Student: How does a nanobody grip a surface where arginines, lysines and acidic side chains mingle with exposed backbone and a few hydrophobic spots? The target is a bacterial GIY-YIG domain-containing protein.

Target sequence: MDIFTFGFQEVGEWSLDGQLKSGVRFHLKHLCDERVIYAYRVNDAVKYIGICDNTETTLKNRMERYQSRTGAGTNARIAGLIKECLEKGQKVKILAWKPETSPNFKGLQIDLVKGLENPLIHKIEPEWNIKK

Starting nanobody: QVQLQESGGGLVQAGGSLRLSCAASGTTSGSYYDGWYRQAPGKQREWVAGISDSGRISYADFVKGRFTISRDNAKNTVFLQMNSLKPEDTAVYYCNREDRSGYSDDDPWGKGTQVTVSS

Predicted structure:
């Protein structure tokens, strides 16, 4: 599946860093906004789909939680999987997509960031996401 | 809200076994994934194993083959059977339930259960 046709762009990557307790460090090519859909791509396969759906949460803040393994257990699990990939010599890229237009349905604005998460997970079936 | 409580830790000799339990109380709507994590002194928490509500199991590469995760749905309890324990398995072990929706800004980890493996 070519995720770039949906609108994702490469915005950064993860790398090993033995100076950090977690052993991994992210790099983002530029500041990323709130309200994005992001993905982790490993050796041309999309492994994870996530979102920044809160009004005050940026992609940088989300990446910081993976790097520090703080908050919910998901952060520690995904960070561990990222580290395992990097230790095998694989590249872990960070992709992001910010939908620019919110559709209107009968006067109600539709939140595309929240609305697209499940359809993307169902279509792509990323290995690291929780499946129903 | 769901409350999780770990038990079953203790002191054991290298090569020994322990069985950890994670009892859940409260309700979870939708799909979920229960995981075991551990944290040794001076290290970050690391994921060990997990089991989904549908029974799909996964393990971190470093513990595969020695530990077995399971669930008793009637008791709403997740287990971690730990065999062939090594001193490097010494850590506080935590369980945590992931749901499929957002992340929390808070750090919801409880006290966990101590596992100490002597040589």
């Amino acid at each position: 599946m070519d995720i770039f046709t949906f609108g994702f762009q490469e915005v950064g990557e993860w790398s090993l860093d033995g100076q950090l307790k977690s052993g991994v460090r992210f790099h983002l090519k530029h500041l990323c906004d709130e309200r994005v859909i992001y993905a982790y791509r490993v050796n041309d396969a999309v492994k994870y789909i996530g979102i920044c759906d809160n009004t005050e949460t940026t992609l940088k803040n989300r990446m910081e939680r993976y790097q520090s393994r703080t908050g919910a257990g998901t952060n520690a699990r995904i960070a561990g999987l990222i580290k395992e990939c990097l230790e095998k010599g694989q590249k872990v890229k960070i992709l992001a997509w910010k939908p620019e237009t919110s559709p209107n349905f009968k006067g109600l604005q539709i939140d595309l960031v929240k609305g697209l998460e499940n359809p993307l997970i169902h279509k792509i079936e990323p290995e690291w996401n929780i499946k129903k | 809200q769901v409350q999780l409580q770990e038990s079953g830790g203790g002191l054991v000799q290298a090569g020994g076994s322990l069985r950890l339990s994670c009892a859940a109380s409260g309700t979870t709507s939708g799909s979920y994934y229960d995981g075991w994590y551990r944290q040794a002194p001076g290290k970050q928490r690391e994921w060990v194993a997990g089991i989904s509500d549908s029974g799909r199991i996964s393990y971190a590469d470093f513990v595969k083959g020695r530990f077995t995760i399971s669930r008793d749905n009637a008791k709403n309890t997740v287990f971690l059977q730990m065999n062939s324990l090594k001193p490097e398995d010494t850590a506080v072990y935590y369980c945590n339930r992931e749901d499929r929706s957002g992340y929390s800004d808070d750090d919801p980890w409880g006290k966990g259960t101590q596992v100490t493996v002597s040589s």

Tutor: It has to match shape and charge together. All structures and binding outcomes here come from a model, not from measurement. Numbering runs sequentially along each chain, without an antibody scheme.

Student: The first round mutates glutamate 98 to asparagine in the binder's CDR3. The glutamate forms a salt bridge with target Arg77, hydrogen-bonds to Thr74 and rests against Ile130. What happens?

Tutor: A large predicted loss, so the starting design stays. The model cannot place the variant reliably. A shorter, neutral side chain probably cannot serve both Arg77 and Thr74.

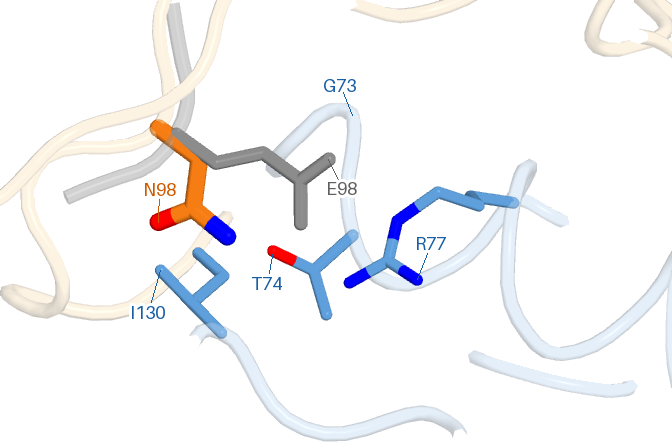
Glutamate 98 to asparagine, overlaid on the earlier pose, with the old side chain gray, the new orange, and target Thr74, Arg77 and Ile130 blue. Throughout, dashed lines are the polar contacts of just the one model drawn; the text follows the consensus of the predictions, so the two can differ.

Student: What about serine 104 to arginine in CDR3, where the serine only grazes target Ala72?

Tutor: That is a better predicted binder and becomes the best design so far. The arginine finds no lasting partner, and binder Glu98 loses touch with target Ile130, so contacts don't explain the gain.

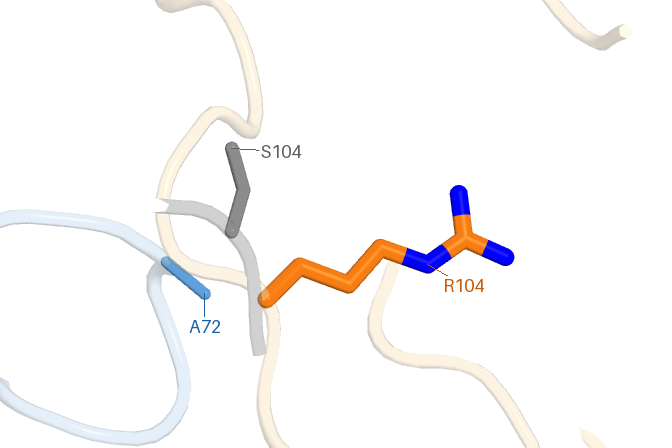
Serine 104 to arginine, with target Ala72.

Student: And asparagine 96 to serine? This CDR3 asparagine hydrogen-bonds to the backbone of target Gly73.

Tutor: A predicted loss, and it is dropped. Serine merely brushes Gly73, probably too short for that bond, although binder Tyr103 gains contact with target Asp53.

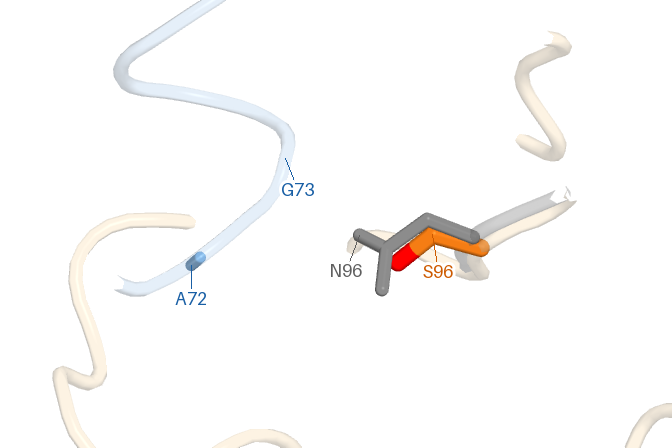
Asparagine 96 to serine, with target Ala72 and Gly73.

Student: Next come aspartate 99 to arginine and tyrosine 103 to glutamate, both in CDR3. The aspartate grazes target Ile130; the tyrosine now has no consistent partner.

Tutor: Together they give a predicted gain, and both carry forward. Arg99 still only grazes Ile130 and Glu103 holds nothing steadily, leaving the cause unclear.

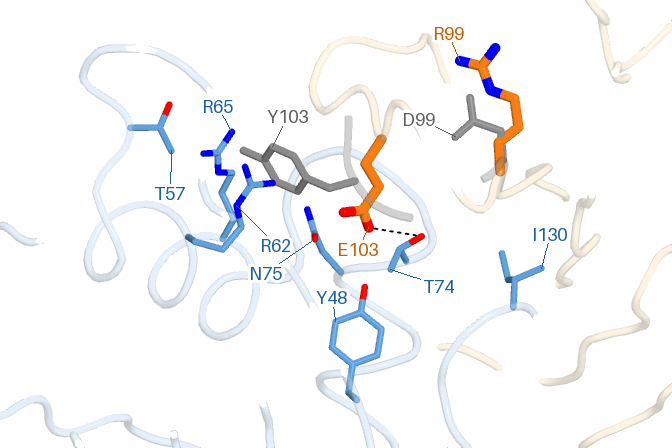
Aspartate 99 to arginine and tyrosine 103 to glutamate, with target Arg62, Arg65 and Ile130.

Student: What of arginine 99 to aspartate with arginine 100 to glutamate? Beside Arg99's light touch on Ile130, binder Arg100 hydrogen-bonds to target Asn118 and lies against Ile121 and the similarly charged Lys132.

Tutor: The pair is far less likely to bind, by the model, and is discarded. Asp99 grazes Ile130, Glu100 shifts to target Lys131, and binder Ser31 loses its bond to that lysine's backbone. Losing Arg100's contacts may matter, but neither mutation is isolated.

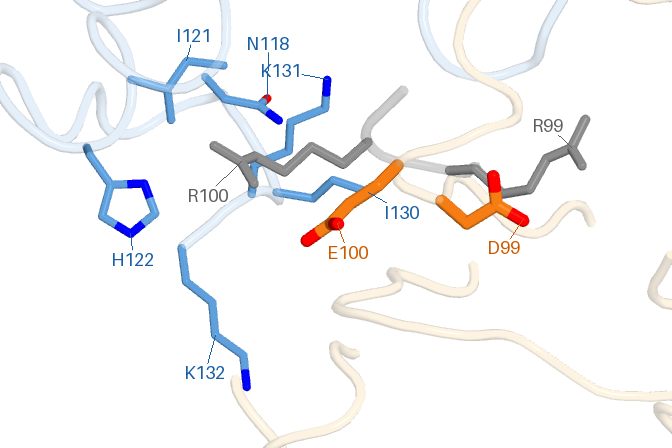
Arginine 99 to aspartate and arginine 100 to glutamate, with target Asn118, Ile121, Lys131 and Lys132.

Student: How does glutamate 98 to aspartate fare? The glutamate currently touches target Gly73 and bonds with Thr74 and Arg77.

Tutor: It is a much poorer predicted binder, with no dependable placement, so glutamate stays. The charge is unchanged, which suggests that reach matters.

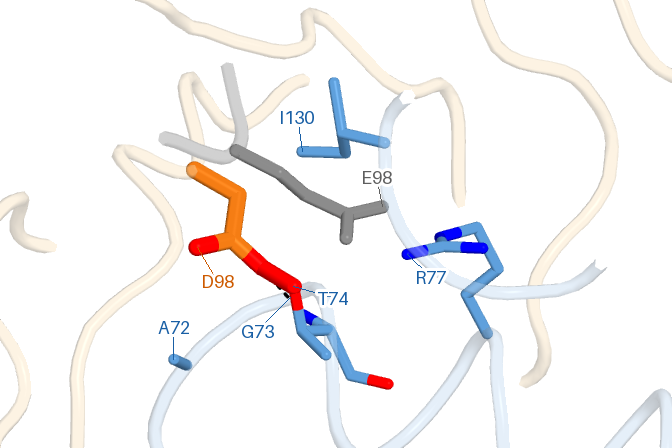
Glutamate 98 to aspartate, with target Gly73, Thr74 and Arg77.

Student: And glutamate 98 to serine with arginine 100 to aspartate, changing the partners of target Arg77 and Asn118 respectively?

Tutor: The predicted loss is large, and neither is kept. No clear binding arrangement emerges. Removing the salt bridge could suffice, though the mutations cannot be separated.

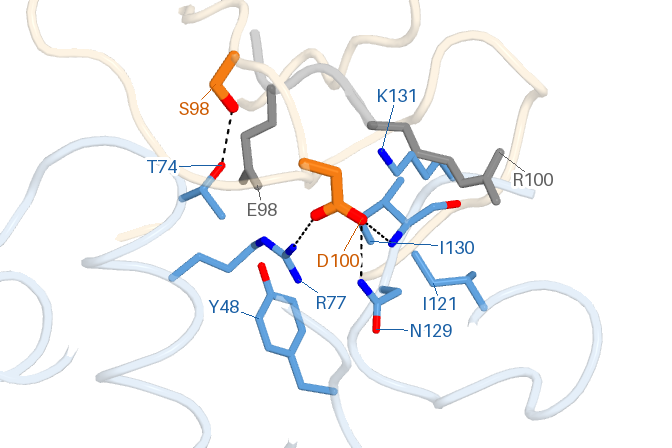
Glutamate 98 to serine and arginine 100 to aspartate, with target Thr74, Arg77 and Ile121.

Student: What about aspartate 107 to valine, at a CDR3 position without a regular target partner?

Tutor: By the model, it is less likely to bind, so aspartate remains. Valine has no partner either. Binder Arg104 gains a salt bridge to target Asp53, but binder Asp105 loses one to Arg65, and binder Ser31 loses its bond to Lys131. The loop may be rearranging.

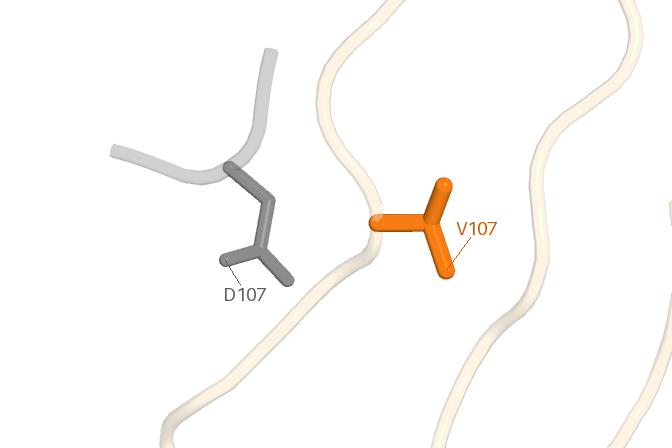
Aspartate 107 to valine, with the earlier binder overlaid on the new pose and no target residue nearby.

Student: In CDR1, what comes of tyrosine 33 to aspartate? The ring lies against target Arg77 and Ile130.

Tutor: A large predicted loss; the mutation is dropped. The pose is uncertain, but a short, charged group plausibly makes a poor neighbor for isoleucine, even with arginine nearby.

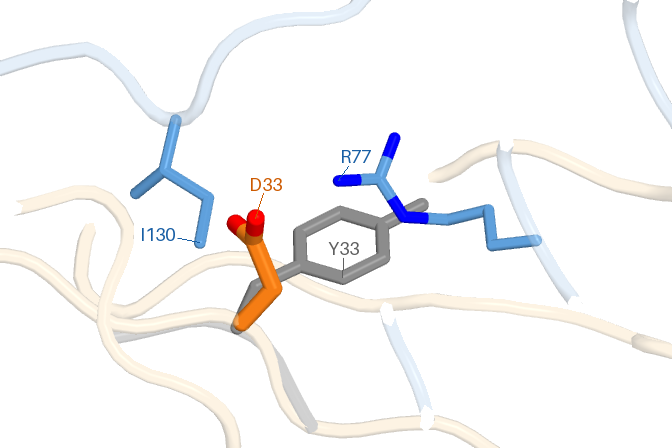
Tyrosine 33 to aspartate, overlaid on the earlier pose, with target Arg77 and Ile130.

Student: Suppose tyrosine 33 to asparagine accompanies glutamate 98 to lysine. Both original residues touch target Arg77.

Tutor: That makes a far poorer predicted binder, which is set aside. It has no reliable pose. Lysine might repel Arg77, while asparagine's share is unknown.

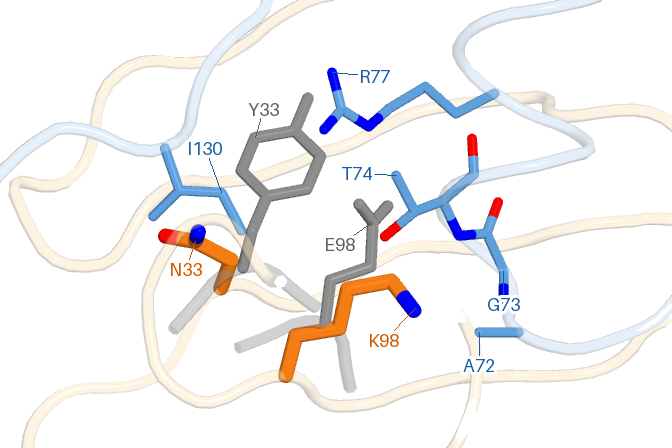
Tyrosine 33 to asparagine and glutamate 98 to lysine, overlaid on the earlier pose, with target Thr74, Arg77 and Ile130.

Student: And tyrosine 33 to glutamine with aspartate 106 to glutamate? The tyrosine meets target Arg77 and Ile130, while the CDR3 aspartate holds nothing steadily.

Tutor: A predicted gain makes this the best design so far. Gln33 keeps the Ile130 contact and Glu106 reaches target Gly71 and Ala72, though binder Trp47 leaves target Leu81. Glutamate's extra length may help, but either mutation could be responsible.

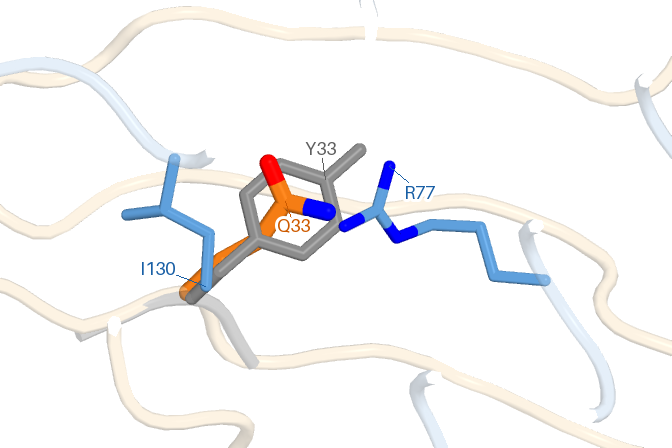
Tyrosine 33 to glutamine, with target Arg77 and Ile130.

Student: What does aspartate 107 to valine do in this background? The aspartate still lacks a target partner.

Tutor: Here the predicted loss is large, and aspartate stays. The variant cannot be placed with confidence. Direct contacts offer no explanation; perhaps aspartate supports the loop's shape or charge balance.

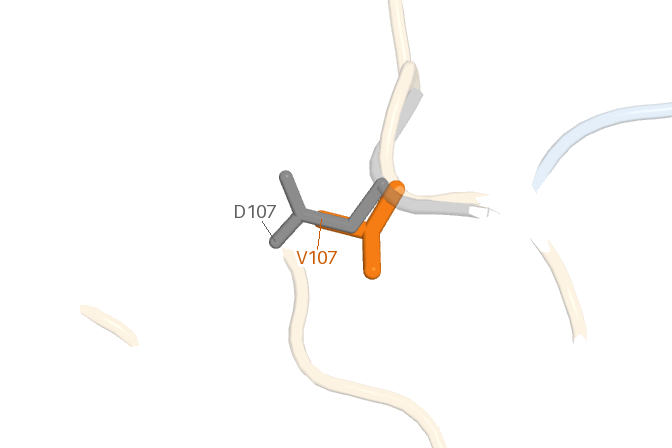
Aspartate 107 to valine, overlaid on the earlier pose, with no target residue nearby.

Student: How about serine 54 to aspartate in CDR2, another position without lasting contact?

Tutor: Predicted binding is essentially unchanged, and serine is retained. Aspartate also finds no partner, although binder Arg104 gains a salt bridge to target Glu117.

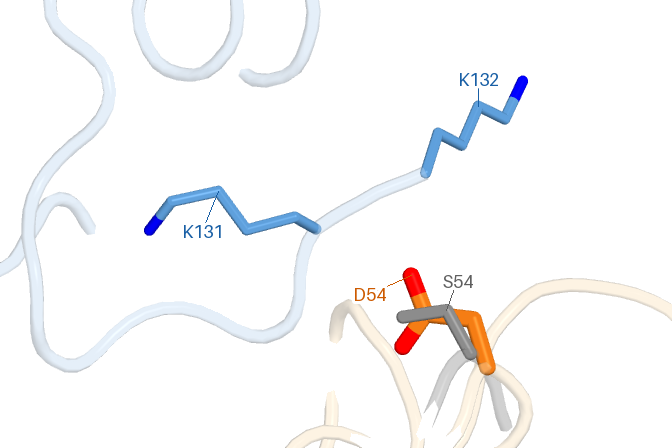
Serine 54 to aspartate, with target Lys131 and Lys132.

Student: And glutamate 98 to leucine, where the glutamate engages target Gly73, Thr74 and Arg77?

Tutor: Binding is far less likely, by the model, so glutamate stays. Leucine still sits against Gly73 and Thr74 but makes neither the hydrogen bond nor the salt bridge. Filling the space appears insufficient.

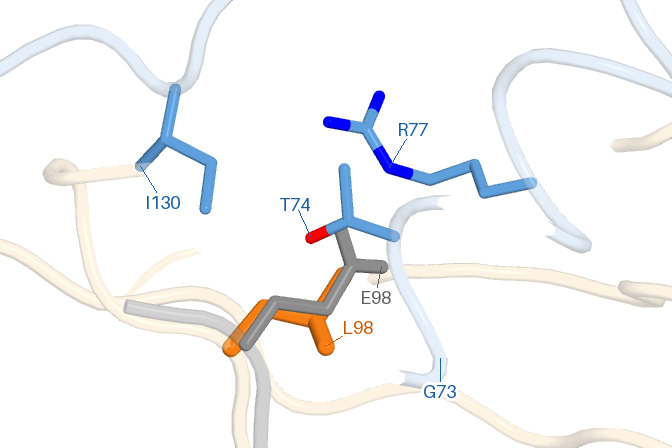
Glutamate 98 to leucine, with target Gly73, Thr74 and Arg77.

Student: The next round pairs aspartate 105 to glutamine with aspartate 107 to valine. Neither CDR3 aspartate now touches the target consistently.

Tutor: The pair brings a large predicted loss and is dropped. With no trustworthy pose, contacts cannot explain it. Valine alone already does comparable harm, so glutamine's effect is unknown.

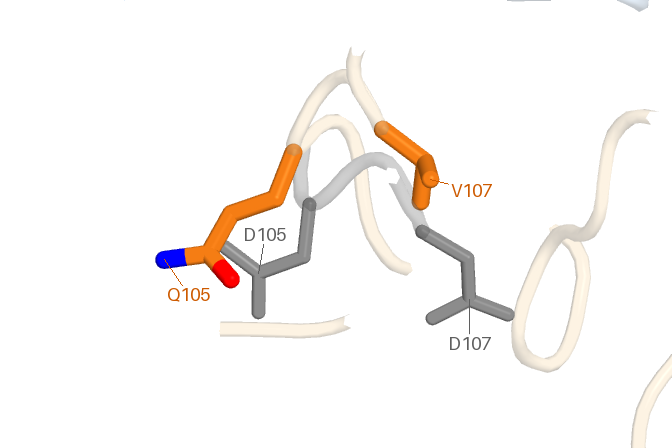
Aspartate 105 to glutamine and aspartate 107 to valine, with no target residue nearby.

Student: What about glutamine 33 to asparagine with serine 52 to lysine? The glutamine contacts target Ile130; the CDR2 serine has no stable partner.

Tutor: This is a much poorer predicted binder, and neither carries forward. Its placement is unresolved. Asparagine may fall short of Ile130, or lysine may suit the nearby positive charges badly.

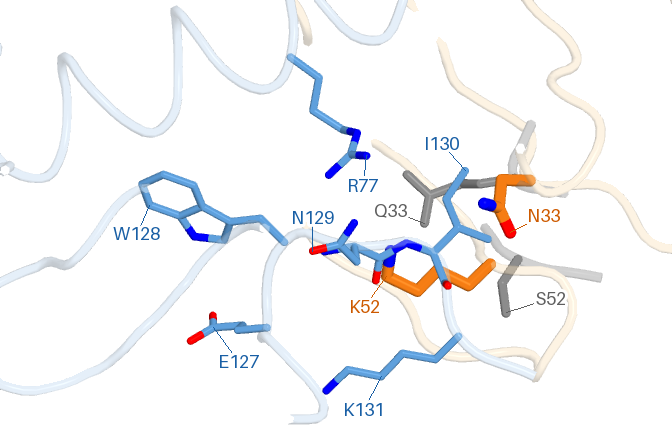
Glutamine 33 to asparagine and serine 52 to lysine, overlaid on the earlier pose, with target Arg77, Ile130 and Lys131.

Student: And arginine 99 to phenylalanine with arginine 100 to tyrosine? The first brushes target Ile130; the second now hydrogen-bonds to target His122, near Lys132.

Tutor: A large predicted loss leaves both arginines in place. The model settles on no convincing pose. The rings may lack arginine's flexible, polar reach, though either mutation could be the cause.

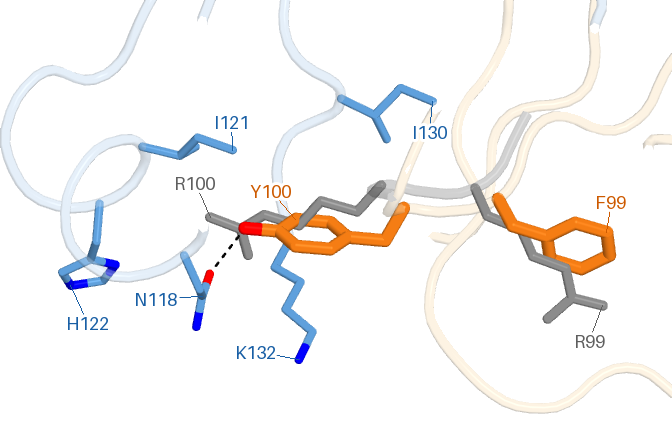
Arginine 99 to phenylalanine and arginine 100 to tyrosine, with target His122, Ile130 and Lys132.

Student: Which design is best overall?

Tutor: The one combining tyrosine 33 to glutamine, aspartate 99 to arginine, tyrosine 103 to glutamate, serine 104 to arginine and aspartate 106 to glutamate. It is a far better predicted binder than the start, with a confidently modelled interface.

Final sequence: QVQLQESGGGLVQAGGSLRLSCAASGTTSGSYQDGWYRQAPGKQREWVAGISDSGRISYADFVKGRFTISRDNAKNTVFLQMNSLKPEDTAVYYCNRERRSGERDEDPWGKGTQVTVSS

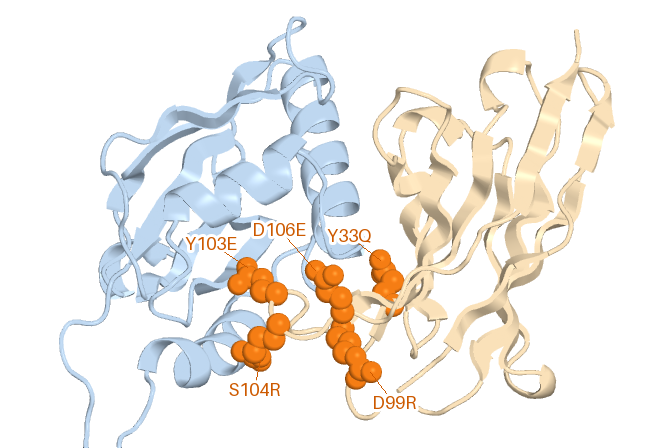
The final complex, with the target pale blue, the binder pale orange and side chains that differ from the start as orange spheres.

Student: So what does this target want from a binder?

Tutor: The predictions most clearly favor glutamate at binder position 98, apparently for the charge and length to engage target Arg77 and Thr74. They also favor Asn96 over serine. Framework Tyr37 and Trp109 bond to the target's backbone at Gly73 and Gly71, while framework Gln44, Trp47 and Asp61 meet target Ser68, Arg77 and Lys88, though no round tests these.

Around that core, the favored design has Gln33 against target Ile130 and long, charged CDR3 side chains: Arg100 at target His122, Glu103 at Arg62, Arg104 at Asp53, and Glu106 at Gly71 and Ala72. The predictions argue against shortening or neutralizing binder Glu98, placing aspartate at 33, replacing Arg99 and Arg100 together, or putting valine at 107, even though that position makes no steady contact.